# Side-chain changes in a minibinder against a KTSC domain-containing protein

The target is a KTSC domain-containing protein from Betaproteobacteria.

Target sequence: MRAHIPGIAIALTVGITGAAQAETVNVKYRGVLDLAPFQCESINRSSLVTRVCYDRKEQYMVIGLQGTYYHYCEIDAGTVSALRGAESMGRFYNSNIKGRFDCRTNRVPTYT

Starting minibinder sequence: NQMTEEEKEAQRAEFKKTGAYFAKKNEEFAEKREAIRRNLSGEEAREALRELRKEEMPVDKKHDKFLMQVIKFWDRVQEEDAANQ

Predicted structure:
Amino acid sequence: MRAHIPGIAIALTVGITGAAQAETVNVKYRGVLDLAPFQCESINRSSLVTRVCYDRKEQYMVIGLQGTYYHYCEIDAGTVSALRGAESMGRFYNSNIKGRFDCRTNRVPTYT
Amino acid sequence: NQMTEEEKEAQRAEFKKTGAYFAKKNEEFAEKREAIRRNLSGEEAREALRELRKEEMPVDKKHDKFLMQVIKFWDRVQEEDAANQ
């Protein structure tokens, strides 16, 4: 199987000169969120998943799906790692994450 | 038959455009919601938020259907590619 995914360039601007450039995104059902606490990976091999950001300490994932960001709460690092390594990230998301880890029924981290 | 890489790329571009449309709509709704909370209070704010949600809900349903369409489409493409290995 050949997997050629065209590059979707999602620029993560990081200031290196001792001043970090914070990046924010609008997260559906949450609002504007600063991504500084997250370890983010831009995804070019999936036609659905465009970005995976995870805060391991808070067990909080923010995932880009075709340019819209969603959040998932109390999601363990093992599940996020499995998503990142999945052959089909869209299928894995739909089967194992969507409809679970709902931030309405789980603790939502605050960063204020 | 199997899609060519060029056909796959074209479909990715089309899905990306539709994804950007929904992302923009969601940002617009978020802005309207914040404006209501900033400028109104009490029952006036509650009524305005209810009206906004009526406008937003059908867009959210279409958005969910779109994301499911993306998942199902590429699952089928991947199955067809594997069957021709």

All structures here are computed models, and every effect on binding is a prediction drawn from them rather than a measurement.

## The faces opposite target L48, K28 and N26

The first variant, V70T, replaces a valine in the binder's second helix that packs against target L48. It is likely a poorer binder than the parent, meaning the best design so far, which therefore stays. T70 only grazes target S47 and Q66, and binder L67 loses its packing on target Y70. Threonine matches valine in size, so its hydroxyl probably suits this nonpolar spot less well than a methyl group.

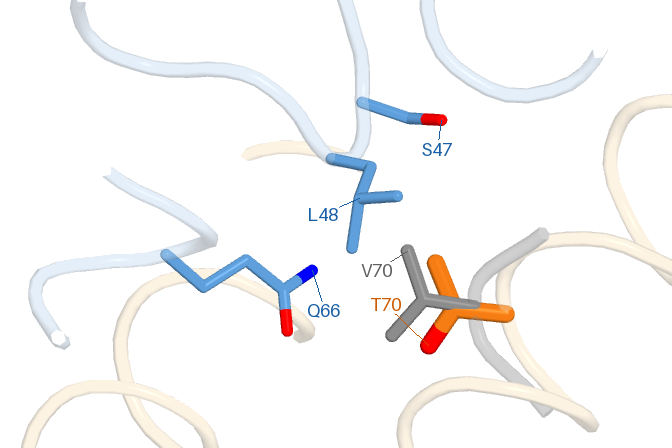
V70T near target S47, L48 and Q66, with the old side chain in gray, the new one in orange and target residues in blue. Dashes in these pictures mark polar contacts in a single prediction; the description keeps to bonds found in a majority of the models.

D60E lengthens a second-helix aspartate that forms a salt bridge with target K28. Next to the parent, this variant is predicted to bind far worse, and it is dropped. No reliable complex emerges for it. Since the charge is unchanged, the position seems to depend on the short reach of aspartate.

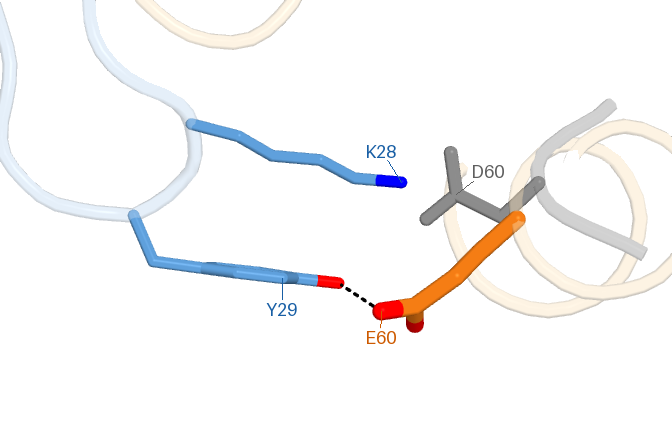
D60E beside target K28 and Y29.

E27R reverses the charge of a first-helix residue that only brushes target N26. With this change, binding is likely to be comparable, and the parent is retained. R27 remains just as peripheral, while binder V70 gains contact with target S47. Charge appears to matter little at this edge.

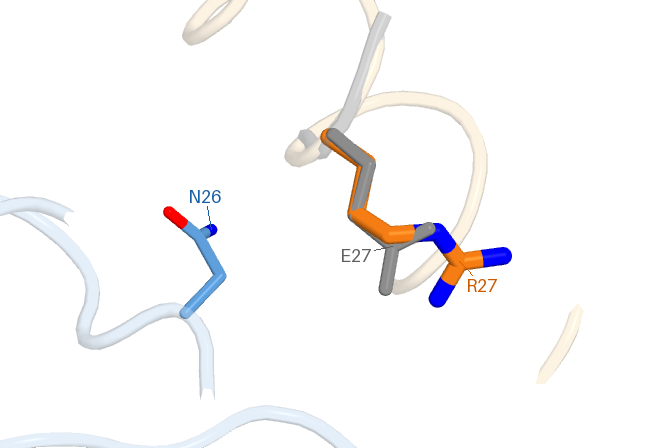
E27R beside target N26.

## The target's Q66 loop and R91 helix

F15T shrinks a first-helix phenylalanine that makes scant contact with target Q66. The variant is likely a better binder and becomes the parent. T15 packs on Q66, binder A23 settles on target G67, and binder E56 forms a salt bridge with target K28, although binder R53 also approaches that like-charged lysine. In this background, the smaller side chain may let the helix lie closer to the loop.

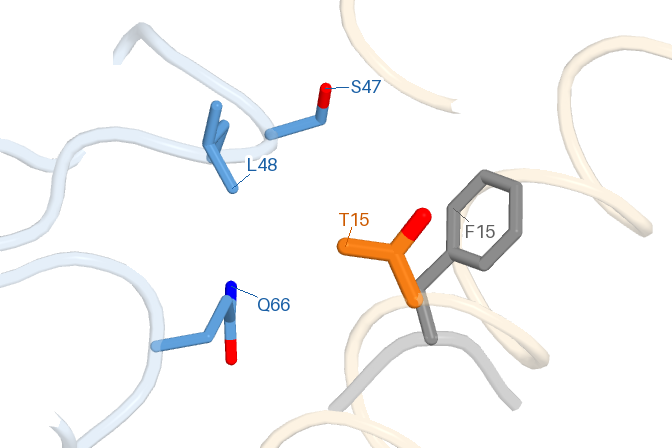
F15T with target S47, L48 and Q66.

D75E extends a second-helix aspartate that packs against target R91 and pairs with its charge. The variant is expected to bind about as well as the parent and is not kept. E75 preserves the packing but not the salt bridge, which suggests that this ion pair contributes little here.

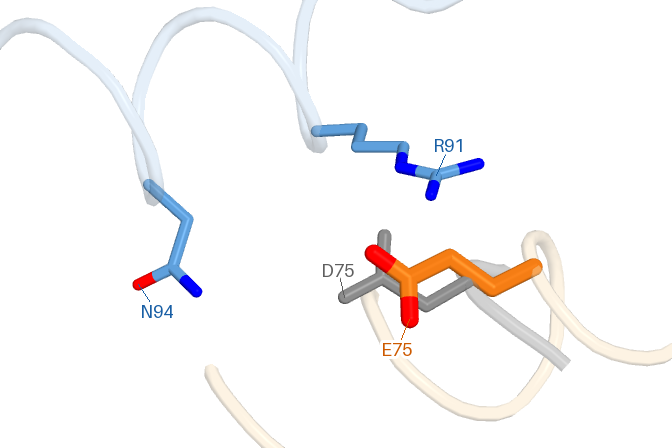
D75E with target R91 and N94.

A20K/H63K/Q78I alters both helices. In the parent, A20 grazes target Q66, H63 rests on target T68, and Q78 lies at the fringe of target E87, S88 and R91. Binding is likely to be far poorer, so all three changes are discarded. The modelled complex is too uncertain to show contacts. Losing the histidine ring or adding positive charge near target K28 could be responsible, but neither is tested alone.

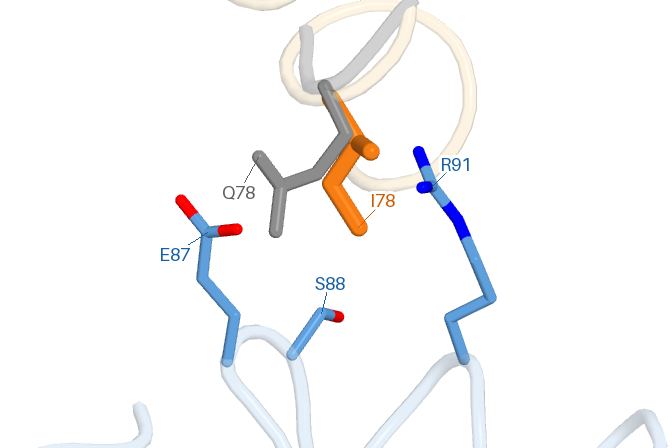
Q78I near target E87, S88 and R91, with the variant overlaid on the parent's pose.

## The first helix opposite target G67 and T68

F22H puts a smaller, more polar ring at a binder position that scarcely reaches target T68. It is likely a poorer binder, and F22 stays. H22 is equally marginal, and binder R53 moves away from target K28, which should if anything help. The contacts do not explain the loss.

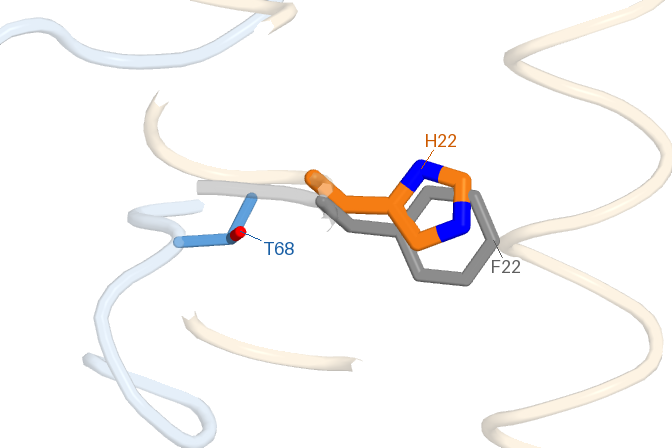
F22H beside target T68.

A23L enlarges the binder alanine lying against target G67. Compared with the parent, this variant is predicted to bind worse and is set aside. L23 still packs on G67, but binder E56 loses its salt bridge with target K28, and binder R53 also withdraws. Glycine allows a close approach to the backbone, so the bulkier leucine may prop the helix away.

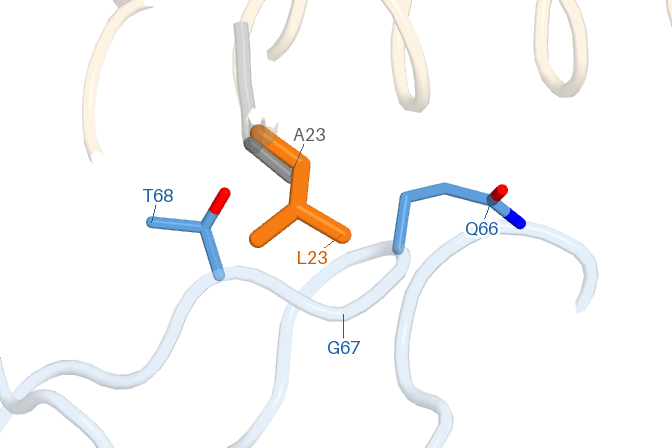
A23L against target Q66, G67 and T68.

## The middle of the interface and its flanks

L67Q introduces an amide into the second helix, where leucine packs on target Y70. Binding is likely to improve, and the change is carried forward. Q67 packs on target L48 and hydrogen-bonds to Y70. In this pose, glutamine apparently serves both neighbours, offering methylene groups to the leucine and a polar tip to the tyrosine.

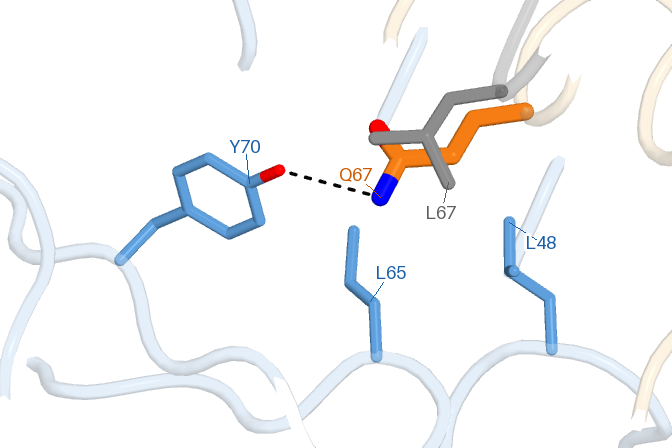
L67Q among target L48, L65 and Y70.

R12Y/G19P/M68F changes two first-helix residues, which lightly touch target S47 and Q66 respectively, and a second-helix methionine that packs on target N94. The variant is likely a far poorer binder and is abandoned. It has no dependable docked structure. Proline can break a helix, which makes G19P a plausible cause, though either new aromatic ring could also contribute.

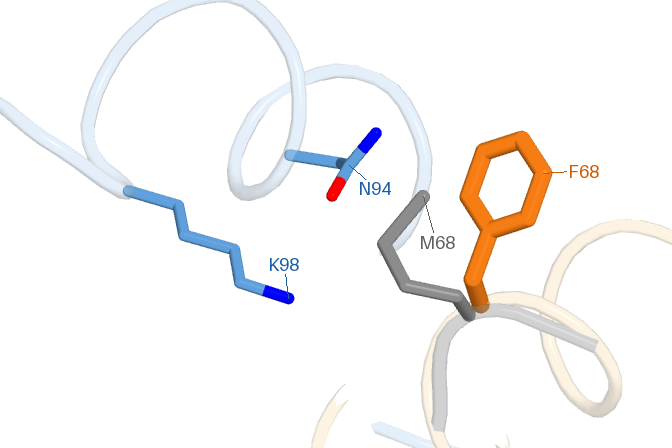
M68F near target N94 and K98.

H63Y/D64A/E79A lies wholly in the second helix, where H63 packs on target T68, D64 forms a salt bridge with target K98, and E79 skirts target R91. This variant is expected to bind far worse than the parent, which stands. Its placement on the target is unresolved. The larger ring may fit badly, or removing acids opposite basic residues may weaken attraction. Both variants that replace H63 fare badly, but each carries other changes.

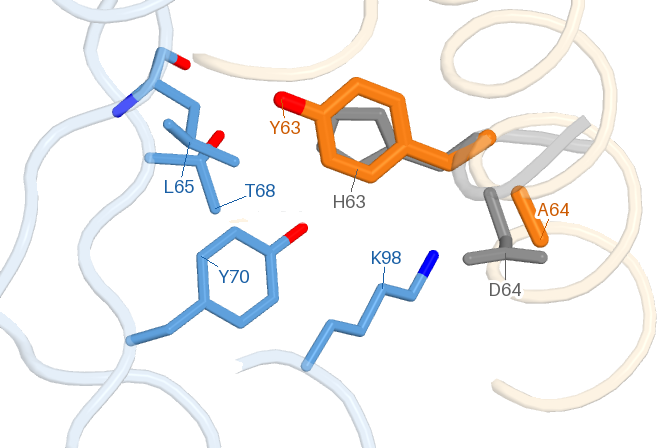
H63Y and D64A with target L65, T68, Y70 and K98, the variant overlaid on the parent's pose.

T15F/W74L/Q78N restores the first-helix phenylalanine and shortens two second-helix side chains. Beforehand, T15 packs on target Q66, W74 grazes target S47, and Q78 hydrogen-bonds to target R91. With these changes, binding is likely to be far poorer, and none is kept.

The binder shifts, bringing L74 onto target G90, while F15 and N78 make only faint contact. Binder F66 and V70 gain packing on target Q66 and L48 respectively, but binder Q67, M68 and I71 lose theirs on target L48, N94 and G90. The new pose may give up more than it gains.

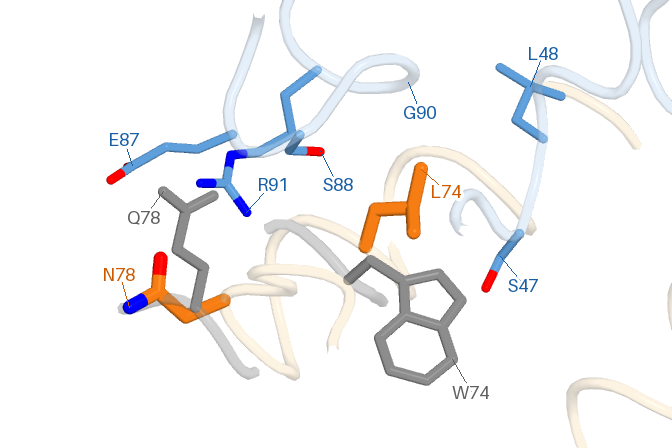
W74L and Q78N with target S47, L48, E87, S88, G90 and R91.

K16R/Q67L/W74L exchanges a lysine at the margin of target Q66, the glutamine that engages target L48 and Y70, and the tryptophan near target S47. It is likely a better binder and becomes the parent.

The pose again shifts. R16 stays marginal, L67 packs on target Y70, and L74 packs on target G90 and R91. Binder V70 gains packing on target L48 and binder Q78 on R91, while binder M68, I71 and D75 lose packing on target N94, G90 and R91 respectively. Leucine at 67 may suit the shifted pose better than glutamine, but no change can be credited alone, and W74L also appears in the preceding variant.

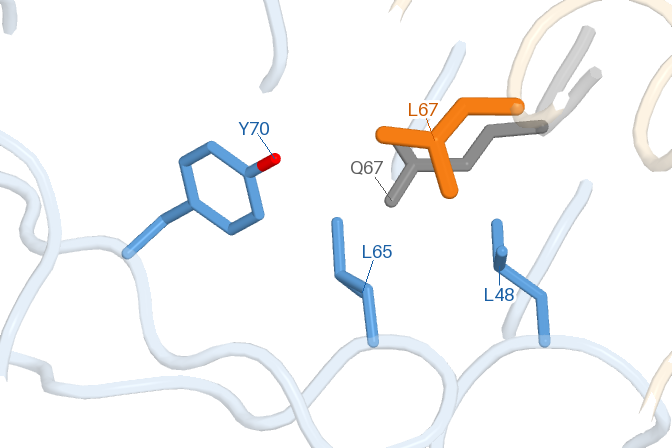
Q67L among target L48, L65 and Y70.

## The regions around target K28, K98 and R91

A30L enlarges a first-helix alanine that packs on target N26. Next to the parent, the variant is predicted to bind far worse, so alanine remains. L30 adds contact with target V32, and binder L74 reaches target L48. However, target K28 loses both its packing with the binder's own N26 and its salt bridge with binder E56. As at position 23, extra bulk seems to disturb the arrangement around this lysine.

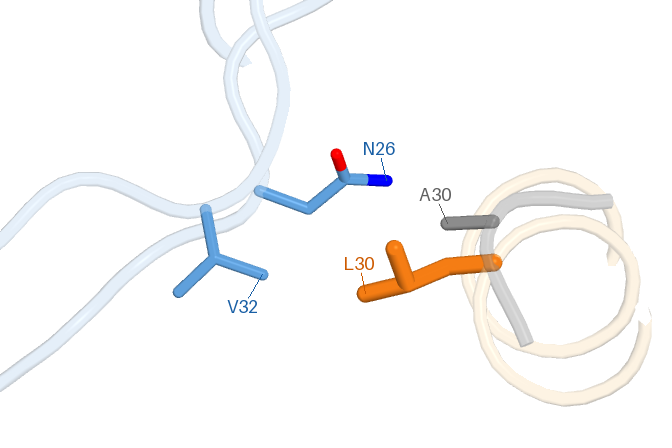
A30L beside target N26 and V32.

M68Q replaces a binder methionine that now only brushes target K98. Binding is likely to be comparable, and the parent is unchanged. Q68 makes the same slight contact, so in this pose the position appears to accept either a polar or a nonpolar flexible side chain.

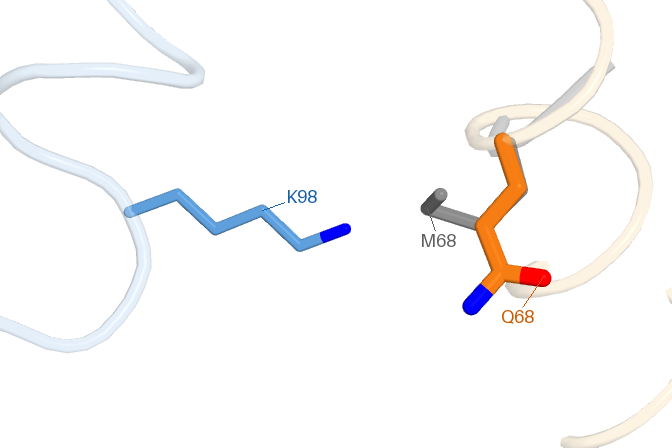
M68Q beside target K98.

F22H/E56R/I71L changes the ring at the edge of target T68, the glutamate paired with target K28, and an isoleucine packed on target N94. The variant is likely a far poorer binder and is discarded. H22 remains peripheral, and L71 packs on target L48 and N94. R56 puts positive charge next to K28, which loses its hydrogen bond with binder N26 and gains one with binder H63. Repulsion is a plausible cause, although F22H is also unfavourable alone in an earlier parent.

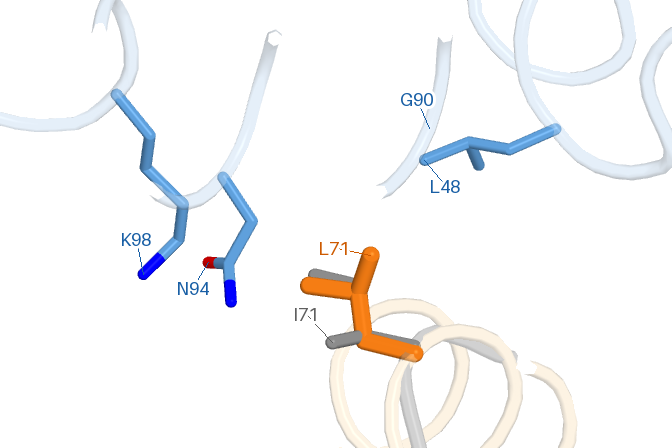
I71L among target L48, G90, N94 and K98.

Q78M removes the amide from a binder residue that packs on target R91. This variant is expected to bind worse than the parent and is not adopted. M78 packs on target S88 as well as R91, and binder L74 gains target S47. These added contacts do not account for the decline, but such polar surroundings may prefer an amide to a hydrophobic side chain.

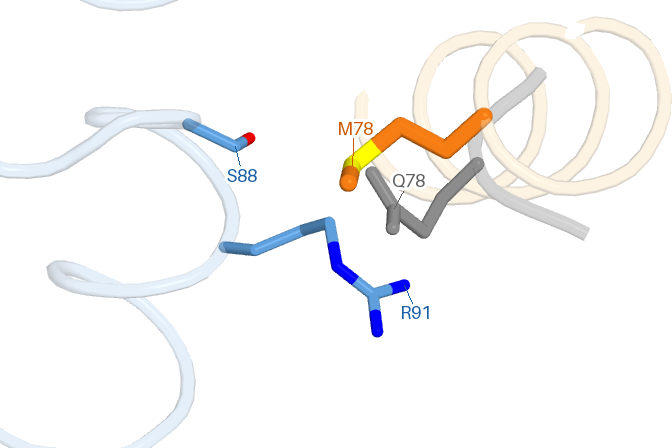
Q78M with target S88 and R91.

K8R/T15F/Q78N changes a first-helix lysine with no persistent target contact, the threonine on target Q66, and the glutamine on target R91. Binding is likely to be better, and all three changes are kept.

R8 still has no steady partner, F15 only grazes Q66, and N78 keeps the packing on R91. Binder R12 gains a hydrogen bond to target S47 and binder F66 packs on Q66, so the benefit may be indirect. T15F and Q78N also occur together in the much poorer T15F/W74L/Q78N variant, which suggests that their effect depends on neighbours such as binder residues 16 and 67.

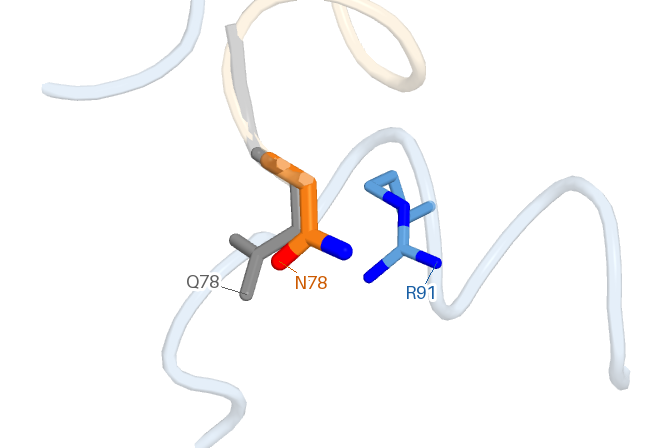
Q78N beside target R91.

## The interface as a whole

The K8R/T15F/Q78N variant is the best design overall, with a confidently modelled interface and predicted binding far better than that of the starting design. Because positions 15 and 67 return to their original residues, its net changes are K8R, K16R, W74L and Q78N.

Final sequence: NQMTEEEREAQRAEFRKTGAYFAKKNEEFAEKREAIRRNLSGEEAREALRELRKEEMPVDKKHDKFLMQVIKFLDRVNEEDAANQ

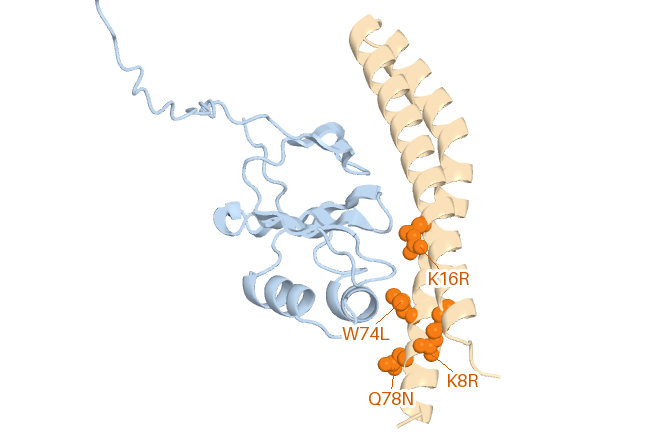
The whole final complex, with the target in pale blue, the binder in pale orange and side chains that differ from the start as orange spheres.

The predictions favour a largely nonpolar core on the binder's second helix: F66 on target Q66, L67 on target L65 and Y70, V70 and I71 on target L48, and L74 on target G90 and R91. Glutamine also suits position 67 in the earlier pose, where it hydrogen-bonds to Y70.

Around this core, they favour polar partners for the target's basic residues. Target K28 is met by binder N26, E56 and specifically aspartate at 60, while target R91 is met by an acid at 75 and an amide at 78. Binder H63 on target T68, R12 near target S47 and F22 are worth retaining, whereas positions 27 and 68 each tolerate the single change tried.

The models argue against threonine at binder position 70, methionine at 78, leucine in place of the alanines at 23 and 30 and, less certainly, proline within the first helix or added positive charge near target K28. Extra packing is not in itself predicted to help, particularly when it displaces the binder's contacts with that lysine.